Tuning a nanobody against PurS, swap by swap

The target is PurS, a subunit of cyanobacterial phosphoribosylformylglycinamidine synthase: MPLFNARVQVSLRPSVLDPAGEATRAAAARLGVEGVKRLRIGKAIELDLEAPDRATAQARLKLLSDRLLANPVIEDWSLDLAEAG

The starting binder is a nanobody: QVQLVESGGGLVQAGGSLRLSCAASGSTSPPELMGWYRQAPGKQRDFLAVIFTDGGTIYADSVKGRFTISRDNAKNTAYLQMNSLKVEDTAVYYCAAVDEDDEISAYWGQGTQVTVSS

The site on PurS combines a helix with a strand. The helix presents the greasy side chains of Leu63, Leu64 and Leu68 alongside the positive Arg60 and Arg67, while the strand alternates acids and leucines from Glu46 to Glu50. Residues are numbered sequentially along each chain, not by an antibody scheme. However plausible, all structures and binding effects here are computed, not measured.

Q: I'm curious: does V98E leave PurS bound more firmly than the starting design does?

A: No, less firmly, by prediction. Val98 in the binder's CDR3 rests against target Arg67 and Leu68, and the glutamate variant has no reliable pose. Putting a charge beside leucine probably costs more than the nearby arginine repays.

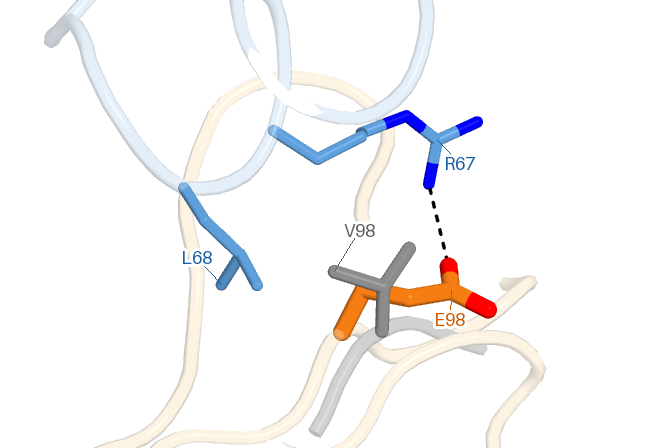
V98E beside target Arg67 and Leu68, with the old side chain gray, the new one orange and target residues blue. The close-ups each come from a single predicted structure, whose polar contacts are dashed; the text goes by what most predictions agree on, which may be fewer bonds.

Q: Could V50L with A106M weaken the interaction?

A: Yes, the pair is predicted to weaken it. Val50 in CDR2 touches target Leu64, while Ala106 in CDR3 grazes Arg67 and Leu68. The variant cannot be placed confidently, perhaps because one or both larger side chains crowd the helix.

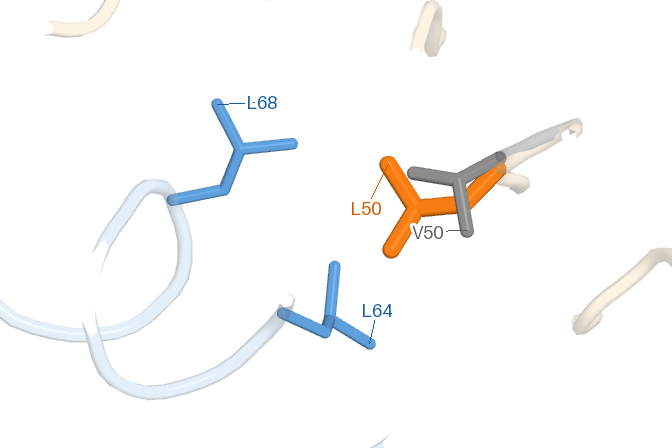
V50L laid onto the earlier pose, near target Leu64 and Leu68.

Q: Which better describes the S105R variant: a stronger binder or a weaker one?

A: A far stronger predicted binder. Ser105 in CDR3 touches target Pro72 and hydrogen bonds through its backbone to Arg67. Arginine keeps both contacts and also lies against Arg67, so its reach seems to outweigh any repulsion between like charges. This becomes the working design.

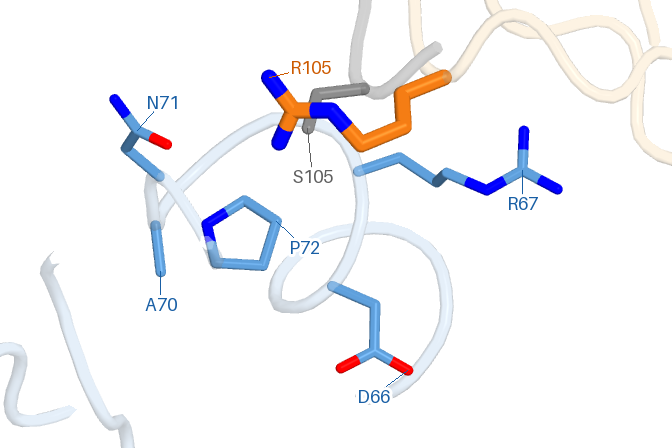
S105R among target Asp66, Arg67, Ala70, Asn71 and Pro72.

Q: Would V98W compromise the working design's hold?

A: Yes, the modelled hold suffers badly. Valine's fit against target Arg67 and Leu68 gives way to an uncertain pose. Tryptophan is hydrophobic too, but probably too bulky here.

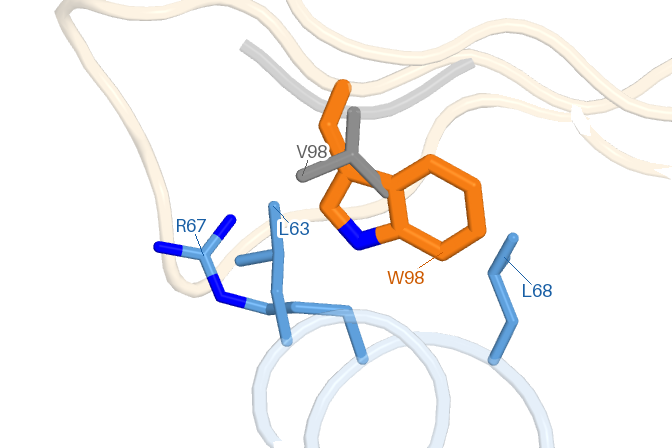
V98W laid onto the earlier pose, near target Leu63, Arg67 and Leu68.

Q: Is the effect of T57Y with I58V on affinity positive, negative or null?

A: Strongly negative, as computed. In CDR2, Thr57 only brushes the target strand, but Ile58 spans strand and helix, touching Leu47, Leu49, Arg60 and Leu64. No dependable pose emerges. Valine may underfill that space, though the tyrosine could also be responsible.

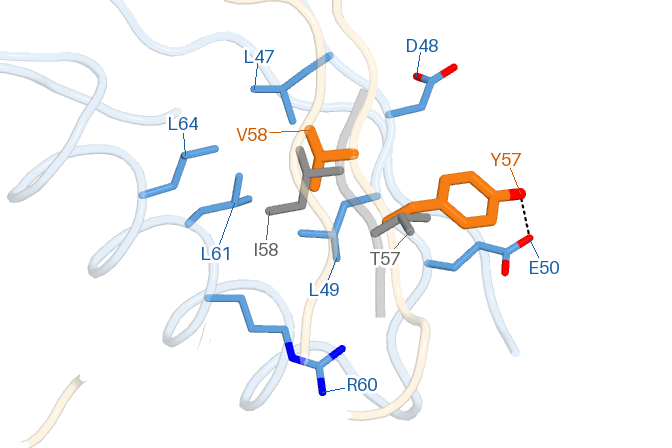
T57Y and I58V with target Leu47 through Glu50, Arg60 and Leu64.

Q: Is D54H with Y59K deleterious to binding?

A: Yes, predicted binding falls sharply. In CDR2, Asp54 forms a salt bridge with target Arg60, and Tyr59 pairs backbone to backbone with Asp48. Losing the bridge could explain the variant's uncertain placement, but this round cannot separate the swaps.

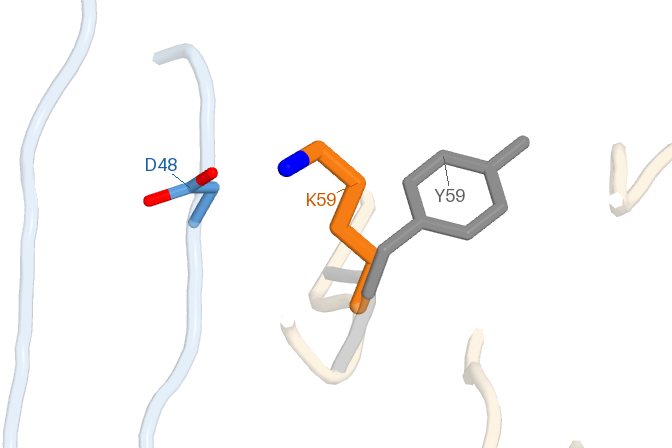
Y59K laid onto the earlier pose, beside target Asp48.

Q: Does V98Y with A106I leave PurS bound more firmly than the working design does?

A: No, much less firmly in the model, with no convincing pose. Both swaps add bulk facing target Arg67 and Leu68, where valine already makes contact, so crowding is a reasonable guess.

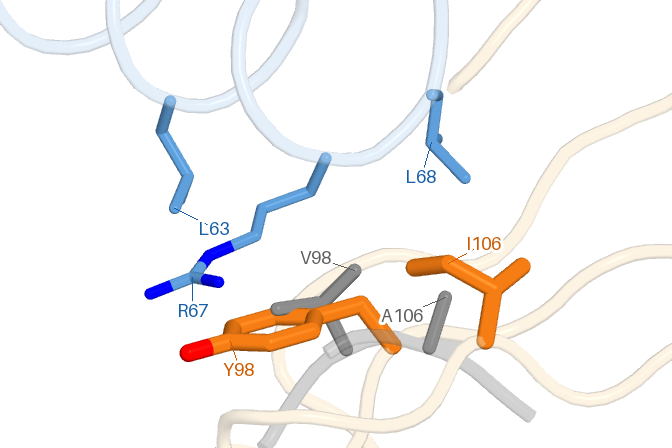
V98Y and A106I with target Leu63, Arg67 and Leu68.

Q: Could F52W with G56R weaken the interaction?

A: Yes, a large loss is predicted. In CDR2, Phe52 leans on target Arg60 and Gly56 skims it. The new pose is unresolved. A bigger ring may fit poorly, or the added arginine may repel Arg60.

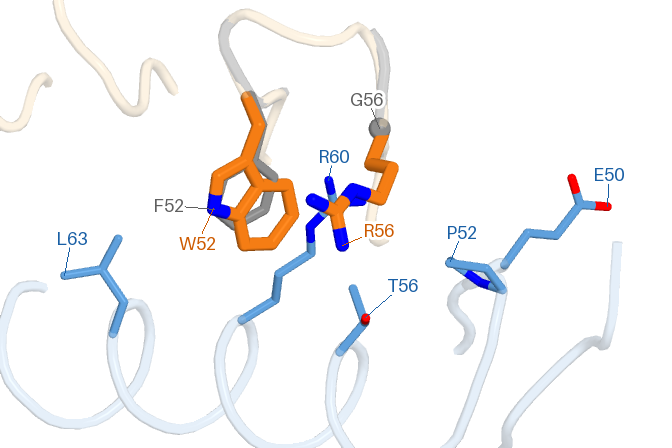
F52W and G56R laid onto the earlier pose, near target Glu50, Arg60 and Leu63.

Q: Is the F52E variant a stronger binder than the working design, or a weaker one?

A: A much weaker one, by prediction. Glutamate could in principle pair with target Arg60, yet no trustworthy pose results. That arginine seems better served here by a flat ring than by an opposite charge.

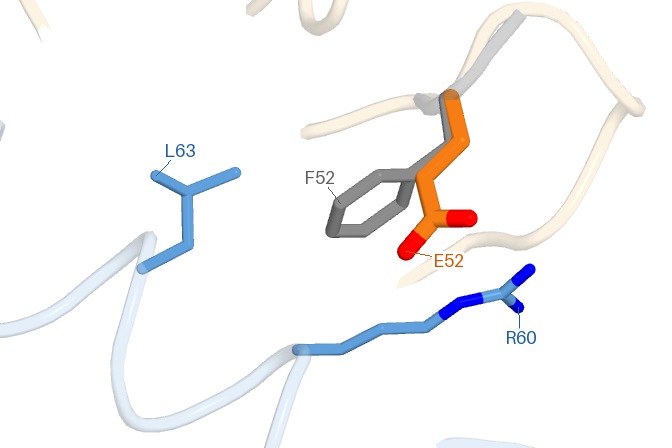
F52E laid onto the earlier pose, near target Arg60 and Leu63.

Q: Would F52L compromise the binder's hold?

A: Yes, the expected hold is far looser. Leucine keeps the position greasy, but phenylalanine's contact with target Arg60 gives way to another doubtful pose. Ring shape apparently matters beyond hydrophobicity.

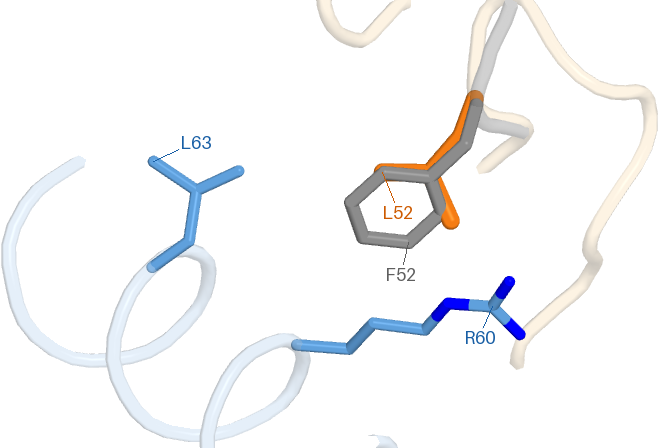
F52L with target Arg60 and Leu63.

Q: Is the effect of Y59F on affinity positive, negative or null?

A: Positive, as computed. The swap removes only tyrosine's hydroxyl, and the backbone hydrogen bond with target Asp48 remains, so the contacts don't explain the gain. Y59F joins S105R in the working design.

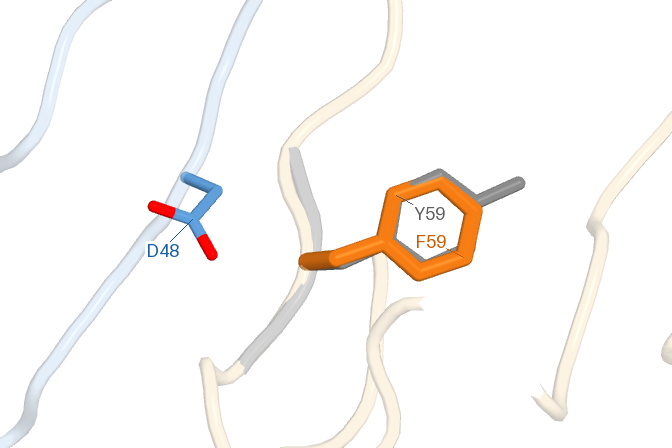
Y59F beside target Asp48.

Q: Is A106S deleterious to binding?

A: Yes, severely so in the prediction. Where alanine hardly meets the target, serine hydrogen bonds to the backbone of Arg67, and binder Phe47 gains contact with target Ile45. However, binder Arg105 loses its packing on Arg67 and the hydrogen bonds it makes in the working design to the Arg67 and Ala70 backbones. The new bond may displace more valuable ones.

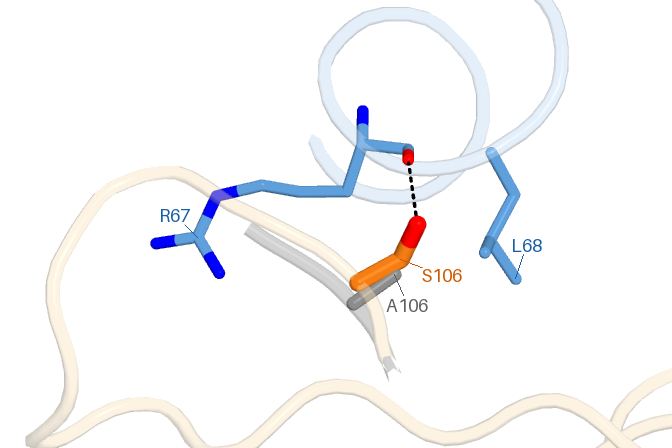
A106S with target Arg67 and Leu68.

Q: I wonder, does F52Q with I58L leave PurS bound more firmly?

A: No, far less firmly, as modelled, and the pose is unclear. Glutamine removes the ring against target Arg60, while leucine changes the branching beside Leu47, Leu49, Leu61 and Leu64. Earlier rounds suggest that losing the ring could suffice.

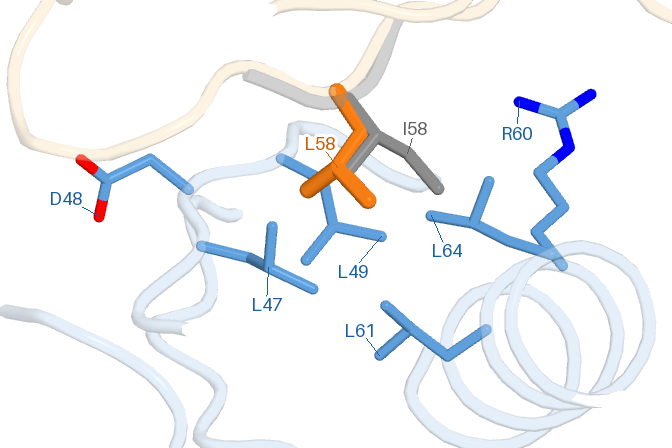
I58L laid onto the earlier pose, among target Leu47, Leu49, Arg60, Leu61 and Leu64.

Q: Could R105W weaken the interaction?

A: Yes, it is expected to weaken it greatly. Tryptophan still touches target Arg67 and Pro72 and keeps its own backbone bond, and binder Phe47 picks up target Ile45. Gone are arginine's hydrogen bonds to the backbones of Asp66, Arg67 and Ala70, which suggests that packing alone is not enough.

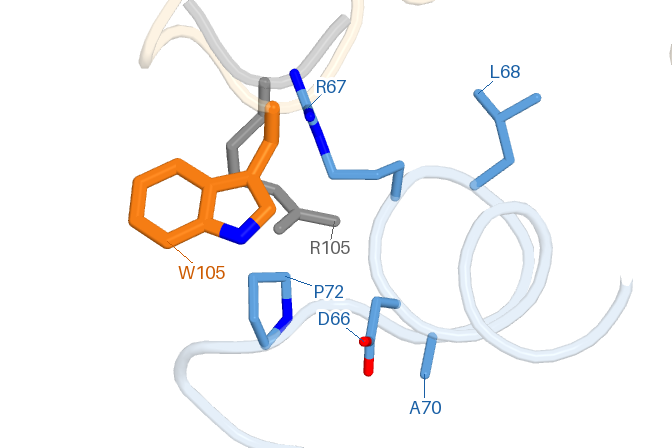
R105W among target Asp66, Arg67, Leu68, Ala70 and Pro72.

Q: Which better describes L33Q with F59H: a stronger binder or a weaker one?

A: A far weaker predicted binder, without a settled pose. Leu33 in CDR1 touches target Leu63, and Phe59 pairs with the Asp48 backbone. Polar glutamine may suit the greasy helix poorly, though histidine's share is unknown.

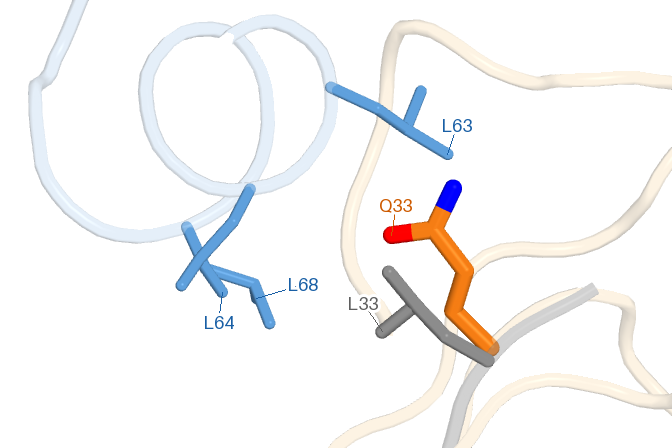
L33Q laid onto the earlier pose, near target Leu63, Leu64 and Leu68.

Q: Would I58T with F59E compromise the hold?

A: Yes, the computed hold drops steeply, and placement becomes unreliable. Threonine brings a hydroxyl to the target leucines around binder Ile58, and glutamate puts an acid near target Asp48. Either could hurt.

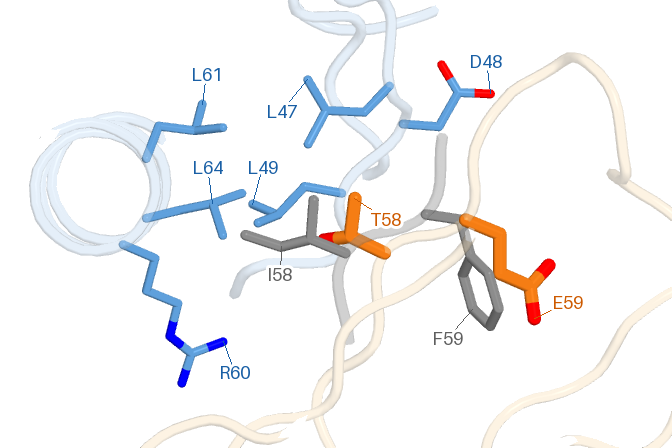
I58T and F59E with target Leu47, Asp48, Leu49 and Leu64.

Q: Is the effect of I58P with V98A on affinity positive, negative or null?

A: Very negative, by prediction, with no credible pose. Proline may distort the binder's backbone beside target Leu47 and Leu49, while alanine offers Arg67 and Leu68 less surface than valine does.

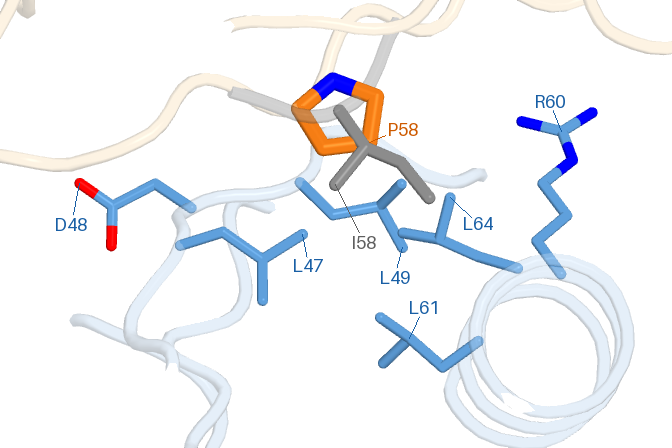
I58P among target Leu47, Leu49, Arg60, Leu61 and Leu64.

Q: Is L33M with T53E deleterious to binding?

A: No, it is predicted to be advantageous. Leu33 touches only target Leu63 in the working design, whereas flexible methionine also reaches Leu64 and Leu68. Position 53 in CDR2 has no consistent target contact before or after. Broader packing is a plausible cause, but neither swap is tested alone. Both are kept.

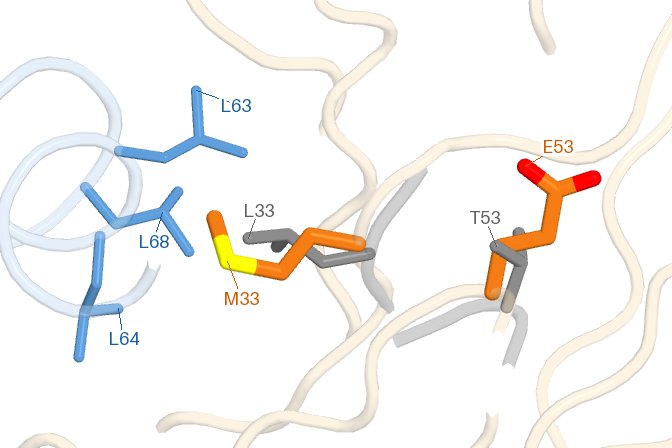
L33M and T53E with target Leu63, Leu64 and Leu68.

The best design overall carries L33M, T53E, Y59F and S105R, and is predicted to bind far better than the start, with a confidently modelled interface: QVQLVESGGGLVQAGGSLRLSCAASGSTSPPEMMGWYRQAPGKQRDFLAVIFEDGGTIFADSVKGRFTISRDNAKNTAYLQMNSLKVEDTAVYYCAAVDEDDEIRAYWGQGTQVTVSS

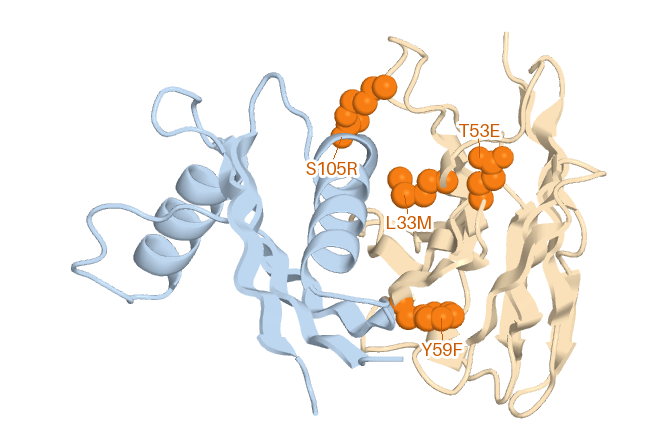
The final complex, with PurS pale blue, the binder pale orange and the changed side chains as orange spheres.

So what does PurS want from a binder? The predictions favor well-fitted hydrophobic side chains over its leucines, supplied by binder Met33, Phe47, Val50, Ile58 and Val98, with framework Tyr37 and Trp108 against target Leu68. Along the target strand, binder Phe59 and Asp61 pair with the backbone, and binder Lys64 forms a salt bridge with Asp48.

Around target Arg60, they favor phenylalanine at binder position 52, accompanied by the Asp54 salt bridge. At the helix's end, they favor arginine at position 105, long enough to pack and able to donate hydrogen bonds to the target backbone, with a small alanine at 106.

The predictions argue against an acid or a large ring at 98, losing the ring at 52, tryptophan at 105 and serine at 106. Replacing Ile58, or putting polar residues such as glutamine at 33 or glutamate at 59, also looks risky, though that evidence comes only from paired swaps.